Nanobody design against a CRP/FNR family transcriptional regulator

The target is a CRP/FNR family anaerobic regulatory protein from Pseudomonadota.

Target sequence: MVVTSCFAERLAKHVPLSDAEKAALARLEENPRKMKRGGMIQRVNDTVTELFVLREGRVMSFVILPDGSRQILRVYFPGDFIGSASTIYSKAPESLVALTDVVVCPFDKHALRRLLEEYPRVAALLFLLSNAERVAMTDRLASLGRTSAKARVASFLLDMFDRLRVTDDSVSDSFDLKLTQEEIGDSIGLTSVHVNRMIRQMEQEGLISRSNGRITLHQMGRLEEIGHYTNRHKDMDLDWLPVG

Starting nanobody, numbered sequentially and not by an antibody scheme: DVQLVESGGGLVQPGGSLRLSCAASGRTDNIYSIGWFRQAPGKAREFVVAIYSSYYAVDAVSLEGRFTISRDNAKNTVYLQINSLRPEDTAVYYCASLHDTDDDSDDGRNRTVYWGQGTLVTVSS

Co-folded model of the target and the binder:
């Protein structure tokens, strides 16, 4: 079932991949592991023995600060490579937990090494995806440091929407949130009460609506203005890469 | 206000087990997280494990799942089960709860923490 590789499908959105490259990426997904919602995939300071491709569901990464506060660092979606930062460390720098029931595909650093040795163009693409992730993280830093609570919520919802759209063409203007307001707050430095207040304001303004756990984005351009948000997926320039 | 009272500490041998209890009384309706910290002699207090929302518990100090947290809502009590005790687990163990405030700022950095008085765990052969 080579066509069902979420990781290859995500990379293929950016550049064409050969059949050999697709098959090599699909080999990372050969040993799927099902985990229930709330299952810990990795704990901070664990010895790093596995990296992951997320096939189904959602995973979050987080750290616990000295006062016990939780900072959610990133939510991962199907097609994402989880643990790229862990590749250079022996101890995990962050914890990973299943936000929903998930299917993760573990592989080790030896499998990654063989992929990089055999397929230099795939190695280049993985490097560029890491750069895209770094830009997303610096956008989050600017949002946390210099934007209002309303701007943070707006940009958070837009980021989730755009990332879900990368591998799901059926997502047009709405998506399943699948996060509590506490989890949103722990991502963007707000209490759950404050998140709820901002969402209610945006509903009253006709910018979004909520129904049965789904968020619908009604005024995309206005939300982008409010959130100071840039869709980084539209701005990628990968034409300079060698053709395979 | 919240009062937290720990119990269950003591002297145990390496490889043994111990169950710590934390009884919470007073205002418990705005808890963001509740869990355990520990402070070994000469070291800073460190996070051990806590419950965040109903679905997630995080153990910051164990690779093997030796620390398990549970909550009995009927008794307003949180438990820490420590198995396969090691000498490096010797510490004063503190129960702590973090509470969101209704007078919030633009972020969650102004949470109020309540601490118990601590219970000593000594692991020695």
């Amino acid at each position: 079932m080579v066509v069902t590789s979420c990781f290859a499908e995500r990379l293929a959105k950016h550049v064409p991949l050969s059949d050999a490259e697709k098959a090599a990426l699909a080999r990372l997904e050969e040993n799927p592991r099902k985990m229930k919602r709330g299952g810990m995939i990795q704990r901070v300071n664990d010895t790093v023995t596995e990296l992951f491709v997320l096939r189904e569901g959602r995973v979050m990464s987080f750290v616990i600060l000295p006062d016990g506060s939780r900072q959610i660092l990133r939510v991962y979606f199907p097609g994402d490579f989880i643990g790229s930062a862990s590749t250079i460390y022996s101890k995990a720098p962050e914890s990973l937990v299943a936000l929903t029931d998930v299917v993760v595909c573990p592989f080790d650093k030896h499998a990654l090494r063989r992929l990089l040795e055999e397929y230099p163009r795939v190695a280049a693409l993985l490097f560029l995806l890491s750069n895209a992730e770094r830009v997303a993280m610096t956008d989050r830093l600017a949002s946390l440091g210099r934007t209002s609570a309303k701007a943070r919520v707006a940009s958070f919802l837009l980021d989730m929407f755009d990332r879900l759209r990368v591998t799901d063409d059926s997502v047009s203007d709405s998506f399943d949130l699948k996060l509590t307001q506490e989890e949103i707050g722990d991502s963007i430095g707000l209490t759950s009460v404050h998140v709820n207040r901002m969402i209610r304001q945006m509903e009253q303004e006709g910018l979004i609506s909520r129904s049965n756990g789904r968020i619908t984005l009604h005024q995309m351009g206005r939300l982008e203005e409010i959130g100071h948000y840039t869709n980084r997926h539209k701005d990628m320039d990968l034409d300079w890469l060698p053709v395979g | 206000d919240v009062q937290l009272v720990e119990s269950g500490g003591g002297l145990v041998q390496p490889g043994g087990s111990l169950r710590l209890s934390c009884a919470a009384s007073g205002r418990t309706d705005n808890i963001y997280s509740i869990g355990w910290f520990r402070q070994a002699p000469g070291k800073a207090r460190e996070f051990v494990v806590a419950i965040y929302s109903s679905y997630y518990a995080v153990d910051a100090v164990s690779l093997e799942g030796r620390f398990t947290i549970s909550r009995d809502n009927a008794k307003n009590t949180v438990y820490l089960q420590i198995n396969s005790l090691r000498p490096e687990d010797t510490a004063v163990y503190y129960c702590a709860s973090l509470h969101d405030t209704d007078d919030d700022s633009d972020d969650g950095r102004n949470r109020t923490v309540y601490w118990g008085q601590g219970t000593l765990v000594t692991v020695s052969s």

All structures and effects described here come from computation, and none has been measured by experiment.

Checked in silico against the starting design, S53G looks like a wash. The binder's Ser53, in CDR2, only grazes the target's helical Glu182, and glycine hydrogen-bonds to that residue through its backbone. The serine side chain appears to contribute little in this setting. The starting design remains the template, the best so far and the base for the next variant.

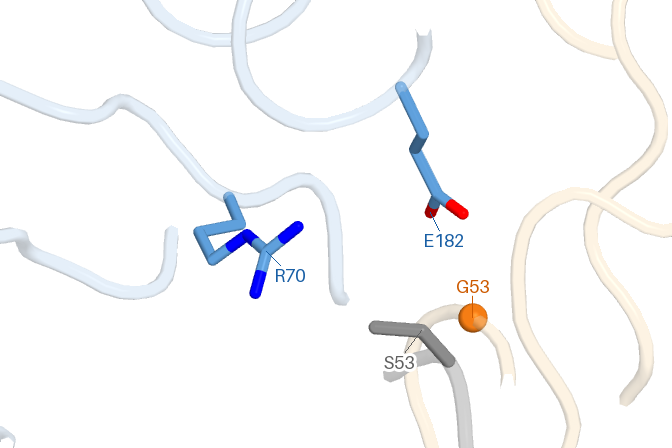
S53G near the target's Arg70 and Glu182, with the old side chain in gray, the new one in orange and target residues in blue. In every panel, a dashed line is a polar contact in that particular model; the text counts only contacts that most of the models share.

The predicted effect of V113I on binding is positive. The binder's Val113, in CDR3, has no stable contact with the target, while the slightly longer isoleucine just reaches the target's loop residue Asp67. Elsewhere, the binder's Tyr56 loses its packing against the target's Gly38. These small changes do not explain the gain, but Ile113 joins the template.

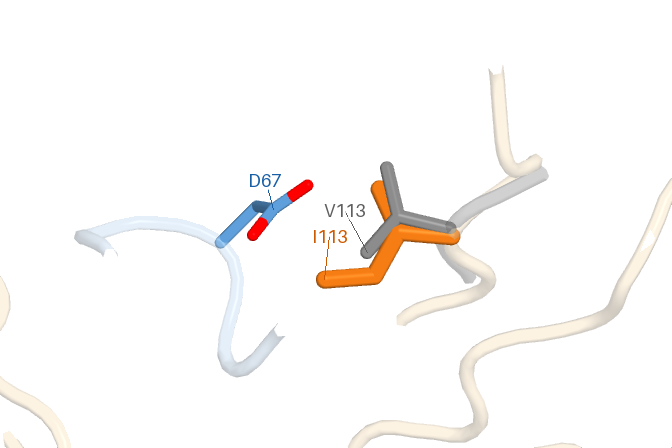
V113I beside the target's Asp67.

With Y55S/D59Q/R111H, the binder is expected to bind the target less readily. In CDR2, position 55 loses a faint contact with the target's Arg37 and position 59 gains one with its Arg43. In CDR3, Arg111 gives up a salt bridge to the target's Asp186, and the shorter, mostly uncharged histidine only brushes the target's Ser69. The binder's Arg109 takes over the bridge, evidently without rescuing the variant. Losing Arg111 is a plausible cause, though the three swaps cannot be separated, and none is kept.

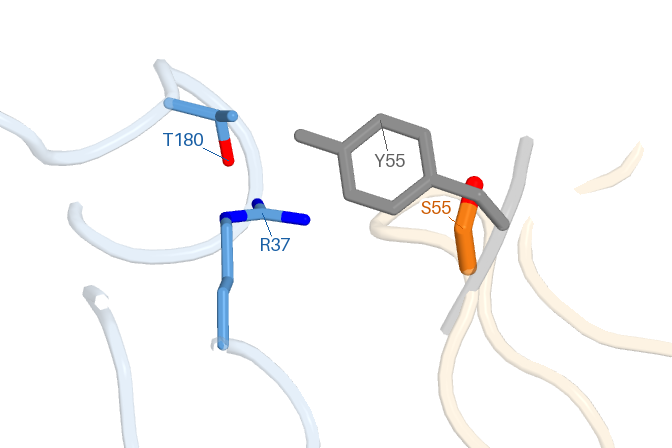
Y55S with the target's Arg37 and Thr180.

Y56I/V58I is predicted to make the nanobody bind the target better. In the current template, neither of these CDR2 positions holds a steady contact. Ile56 now rests against the target's loop residues Arg37, Gly38 and Leu99, and Ile58 against Phe62 and Ile64 on a target strand. The binder's Ser54 also gains a backbone hydrogen bond to the target's Arg37, although the binder's Arg111 loses its bridge to Asp186 on the target. Branched aliphatic side chains seem to suit this largely nonpolar patch. The credit belongs to the pair, and both enter the template.

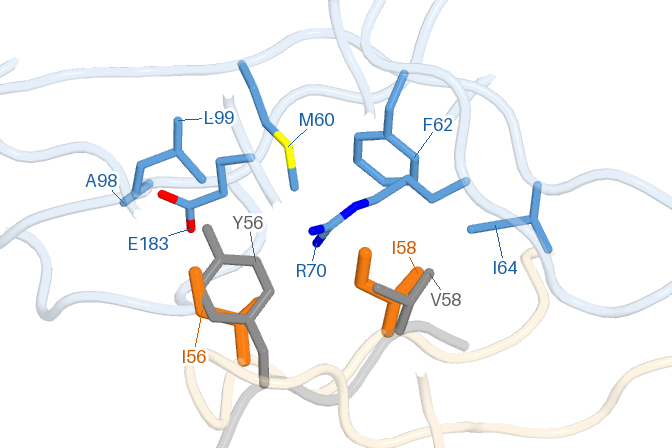
Y56I/V58I among target residues including Met60, Phe62, Ile64 and Leu99.

S54D looks neutral in the model. The binder's Ser54 hydrogen-bonds to the target's Glu183 and, through its backbone, to Arg37. Aspartate keeps the backbone bond, forms a salt bridge with the target's Arg70 and lies against its Thr180 and Glu183. It also brings a negative charge close to the target's Glu182 and Glu183, so attraction and repulsion may roughly cancel. The template keeps serine.

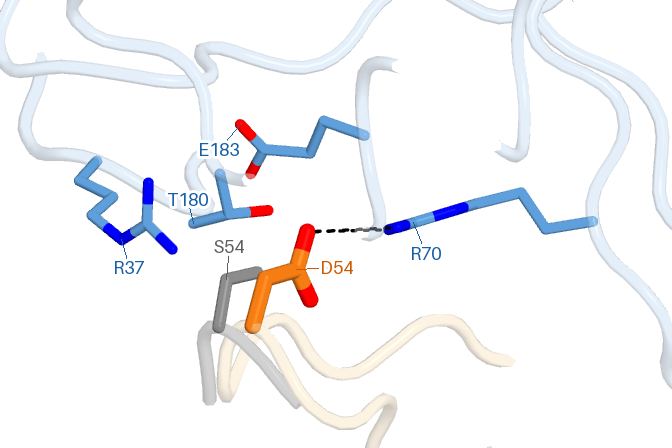
S54D with the target's Arg37, Arg70, Thr180 and Glu183.

The computed effect of S33Y on binding is neutral. The binder's Ser33, in CDR1, makes no lasting contact, whereas tyrosine reaches far enough to hydrogen-bond to the backbone of the target's Asp67 and cover Gly68. Meanwhile the binder's Leu98 comes off that same glycine, and its Asp104 and Asp107 leave the target's His194 and Leu190. Despite a few other new contacts, the result reads as an exchange, and the template is unchanged.

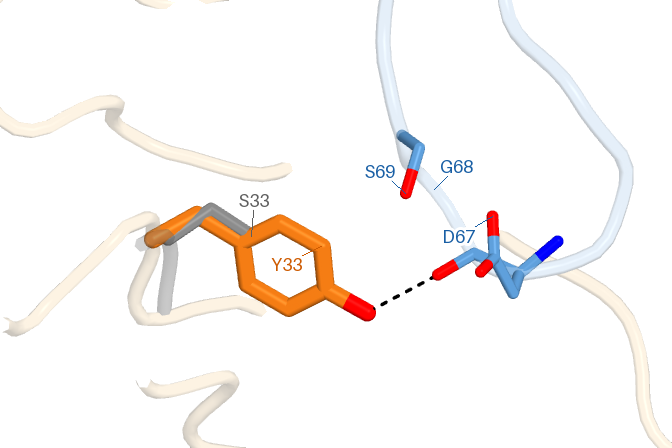
S33Y beside the target's Asp67, Gly68 and Ser69.

Carrying L98R, the nanobody is predicted to bind less readily. Its Leu98, in CDR3, sits against the target's Gly68. Arginine looks attractive on paper, with a salt bridge to the target's Asp67 and hydrogen bonds to that residue's backbone and to Ser69. However, the binder's Tyr32 loses its packing against Ser69, and the CDR3 contacts with the target's His194 and Leu190 drop away. The new polar bonds may not repay the cost of burying a charge and disturbing a neighbor. Leucine stays.

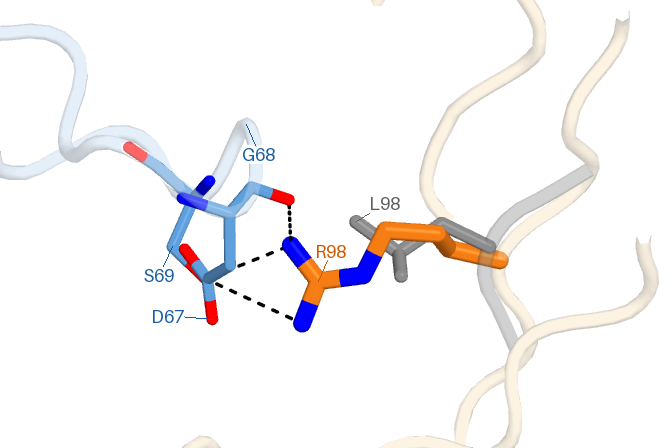
L98R with the target's Asp67, Gly68 and Ser69.

L98R/S105D is also modelled as binding worse than the template. The binder's Arg98 makes the same polar bonds to the target's Asp67 and Ser69, and its Tyr32 again loses its packing against Ser69. Further along CDR3, Ser105 has no steady partner, while Asp105 hydrogen-bonds to the target's His194 through its backbone, which makes no direct use of the new charge. Added bonds from CDR3 to the target's Thr191 and Ser192 do not make up the deficit, and both swaps are dropped.

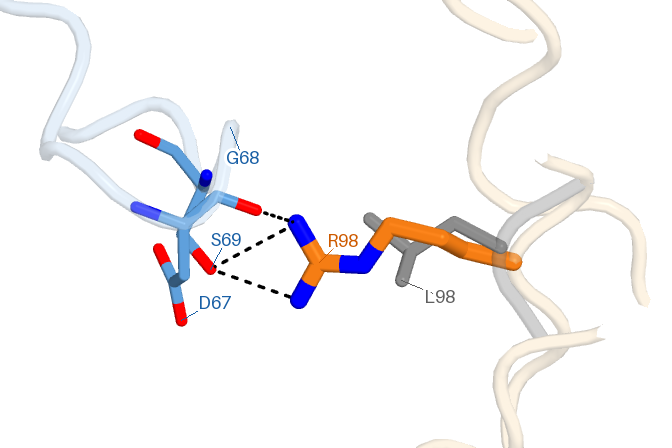
L98R from the L98R/S105D variant, with the target's Asp67, Gly68 and Ser69.

In silico, Y32G/I56L looks like a large downgrade. The binder's Tyr32, in CDR1, spans two parts of the target, lying against the strand residue Ser69 and the helical Glu182 and Asp186 while hydrogen-bonding to Asp186 and the Arg70 backbone. Glycine retains only a trace of contact with Glu182. At binder position 56, leucine keeps the target's Gly38 but trades Arg37 and Leu99 for Val97, and the binder's whole pose shifts. Removing the tyrosine is the likelier main cause, although neither swap is tested alone. The template stands.

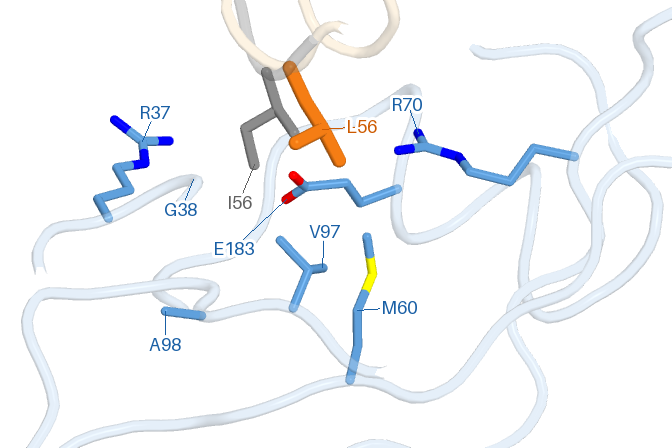
I56L with target residues including Arg37, Gly38, Met60 and Val97.

The predicted effect of R111Q is negative. In this template the binder's Arg111 hydrogen-bonds to the target's Ser69, which glutamine scarcely reaches. The binder's Arg109 moves in to pair with the target's Asp186, while its Asp107 loses hold of the target's Leu190 and His194. As with the histidine variant, a substitute bridge is not enough, suggesting that the long, charged side chain matters at position 111 itself. Arginine is retained.

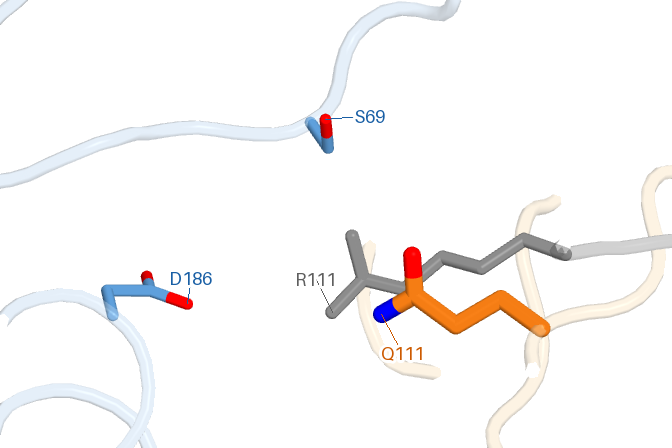
R111Q near the target's Ser69 and Asp186.

With S33Y/S54D/R109G, the binder is expected to bind the target more readily. Its Tyr33 reaches the target's Asp67 and Gly68, and its Asp54 bridges to the target's Arg70, much as each does alone. In CDR3, Arg109 sits near the target's like-charged Arg152, and glycine removes that repulsion while lightly touching the target's Thr191 and His194. The binder also gains a Gly108 backbone bond to Thr191, an Asp100 bond to Ser192 and the Arg111 bridge to Asp186, though its Leu98, Asp104 and Asp107 lose packing. Since the first two swaps are neutral singly, the gain could come from R109G or from the combination. All three pass into the template.

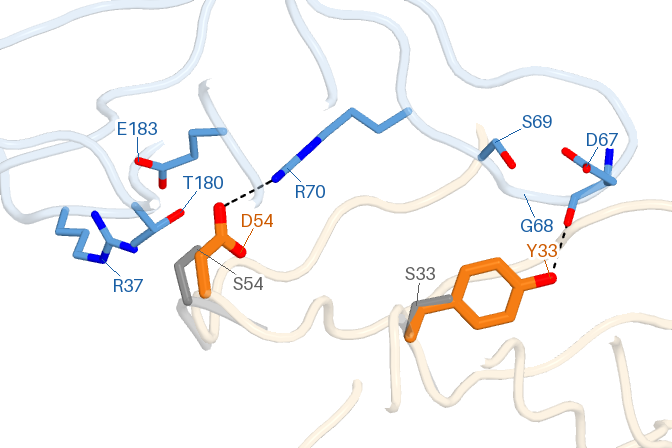
S54D and S33Y with target residues including Arg37, Asp67, Gly68 and Arg70.

Y33N/D100S is predicted to make binding much worse. Asparagine at binder position 33 loses the tyrosine's hold on the target's Asp67 and only skims Gly68 and Glu182. In CDR3, Ser100 stays against the target's Thr191 but lacks the aspartate's hydrogen bond to Ser192. The damage spreads, with the binder's Tyr32 leaving the target's Ser69 and its Asp54 leaving the target's Arg37 and Arg70. These contacts may support one another, but the loss cannot be assigned to one swap. Neither is kept.

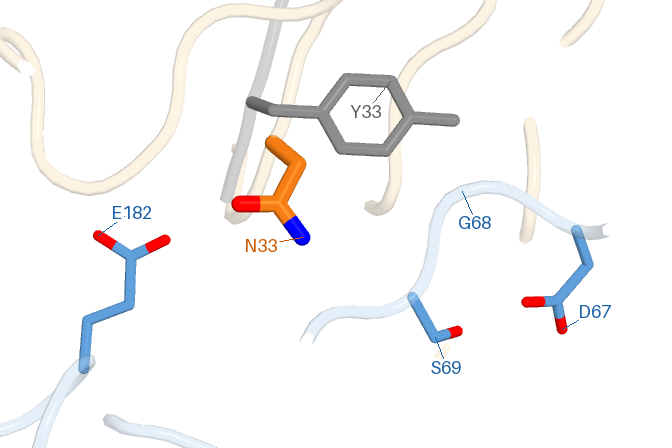
Y33N with the target's Asp67, Gly68, Ser69 and Glu182.

Checked computationally, I56A looks like a downgrade. The binder's Ile56 fills the space against the target's Arg37, Gly38 and Leu99, whereas alanine manages only a slight contact with the target's Arg70. No other contact changes, which makes this good evidence that the site rewards nonpolar bulk that fits it. Ile56 stays.

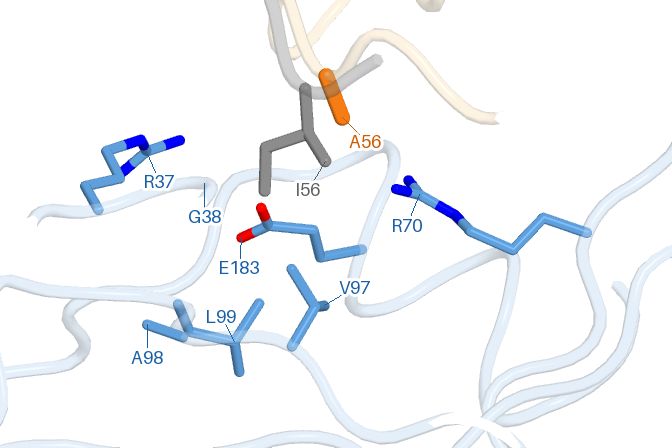
I56A among target residues including Arg37, Gly38, Arg70 and Leu99.

The modelled effect of S53G/D54S/I58E is strongly negative. In this template the binder's Ser53 hydrogen-bonds to the target's Glu182 through both side chain and backbone, and glycine keeps neither bond. Ser54 bonds to the target's Arg37 but forfeits the bridge to Arg70. Glu58 abandons the target's Phe62, Ile64 and Arg70 to pair with its Arg43. The binder's Ile56 also slips off Arg37 and Gly38 as its Tyr55 moves onto that part of the target. Putting a charge on the hydrophobic patch is the leading suspect, since the alternatives at 53 and 54 made little difference earlier, though on other templates. The variant is discarded.

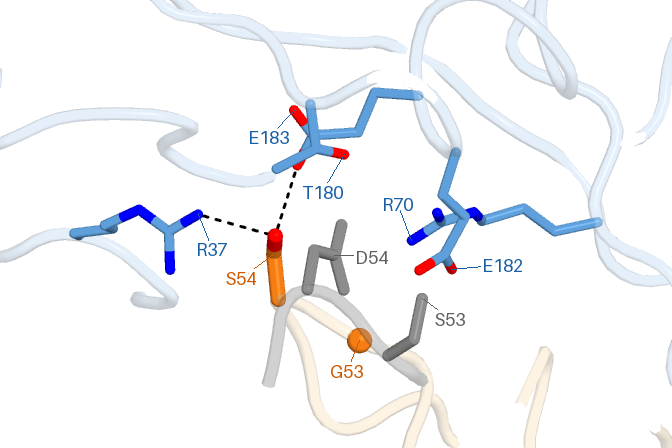
D54S and S53G with the target's Arg37, Arg70, Thr180, Glu182 and Glu183.

Given L98R on the current template, the nanobody is predicted to bind about as before. Its Leu98 now has only marginal contact with the target's Asp67 and Ser69, and arginine makes its familiar salt bridge and hydrogen bonds there. This time the binder's Tyr32 keeps its packing, though Tyr33 loses some against Asp67. With less leucine packing to give up, the swap may cost less than it did earlier, but it brings no gain and is not adopted.

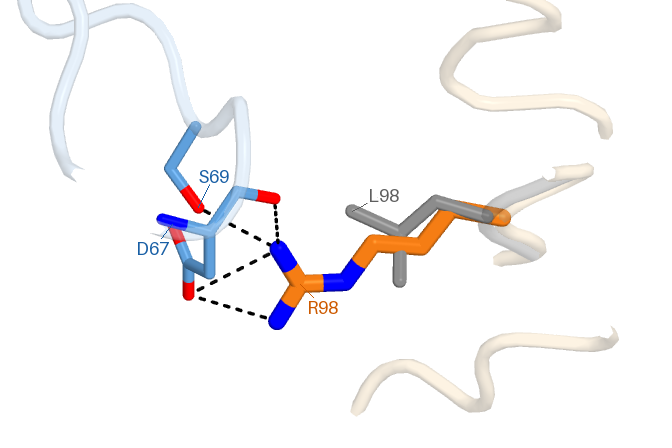
L98R beside the target's Asp67 and Ser69.

L98F/G108Y makes no appreciable difference to predicted binding. Phenylalanine at binder position 98 turns a marginal contact into packing against the target's Asp67. The binder's Tyr108 lies against the target's Gly189, but the backbone hydrogen bond from Gly108 to the target's Thr191 is lost. The added aromatic surface may merely offset that loss, and the template is unchanged.

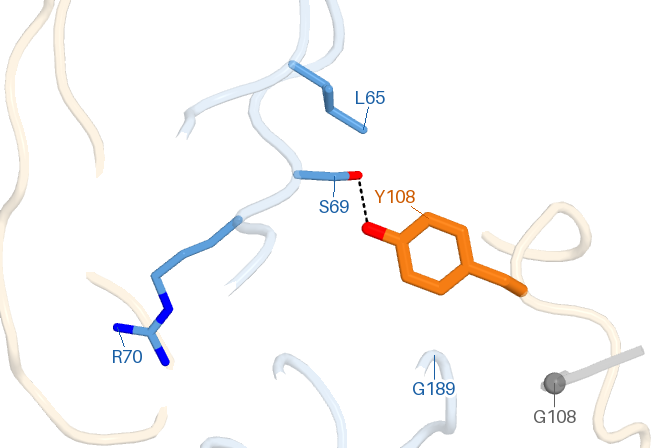
G108Y near the target's Leu65, Ser69, Arg70 and Gly189, with the old binder laid onto the new pose.

The best design overall carries S33Y/S54D/Y56I/V58I/R109G/V113I. Its predicted binding is far better than that of the starting nanobody, and its interface is modelled with confidence.

Final sequence: DVQLVESGGGLVQPGGSLRLSCAASGRTDNIYYIGWFRQAPGKAREFVVAIYSDYIAIDAVSLEGRFTISRDNAKNTVYLQINSLRPEDTAVYYCASLHDTDDDSDDGGNRTIYWGQGTLVTVSS

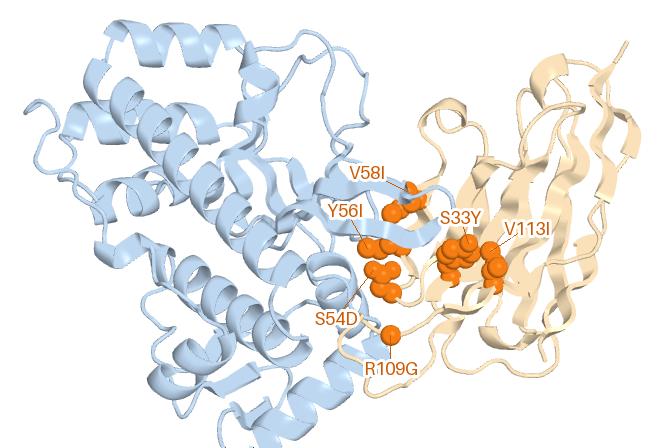
The final complex, with the target in pale blue, the binder in pale orange and the side chains that differ from the start as orange spheres.

The predictions favor a binder that holds both the target's Asp67 to Arg70 segment and the helical residues Glu182 and Asp186. On the binder, Tyr32 links the two, Tyr33 and Tyr52 hydrogen-bond to the segment's backbone, and framework Phe37 and Phe47 lie against Asp67 and Gly68. Binder positions 56 and 58 do best with isoleucine, facing the target's Arg37, Gly38 and Leu99 on one side and Phe62 and Ile64 on the other. Ile113 is favored too, for no clear structural reason.

Around this core, the models favor arginine at binder position 111 for the target's Ser69 and Asp186. The best design also pairs binder Ser53 with target Glu182, Asp54 with Arg70, Asp100 with Ser192 and Asp102 with Arg197, and has glycine at 109 in place of a positive charge near the target's Arg152, though none of these is shown to help on its own. The predictions argue against shrinking Ile56 or replacing Arg111 and, less directly, against shrinking the CDR1 tyrosines or placing a charge at 58. Arginine at 98 never helps despite its salt bridge, so new polar contacts appear to be a poor trade for established packing on this surface.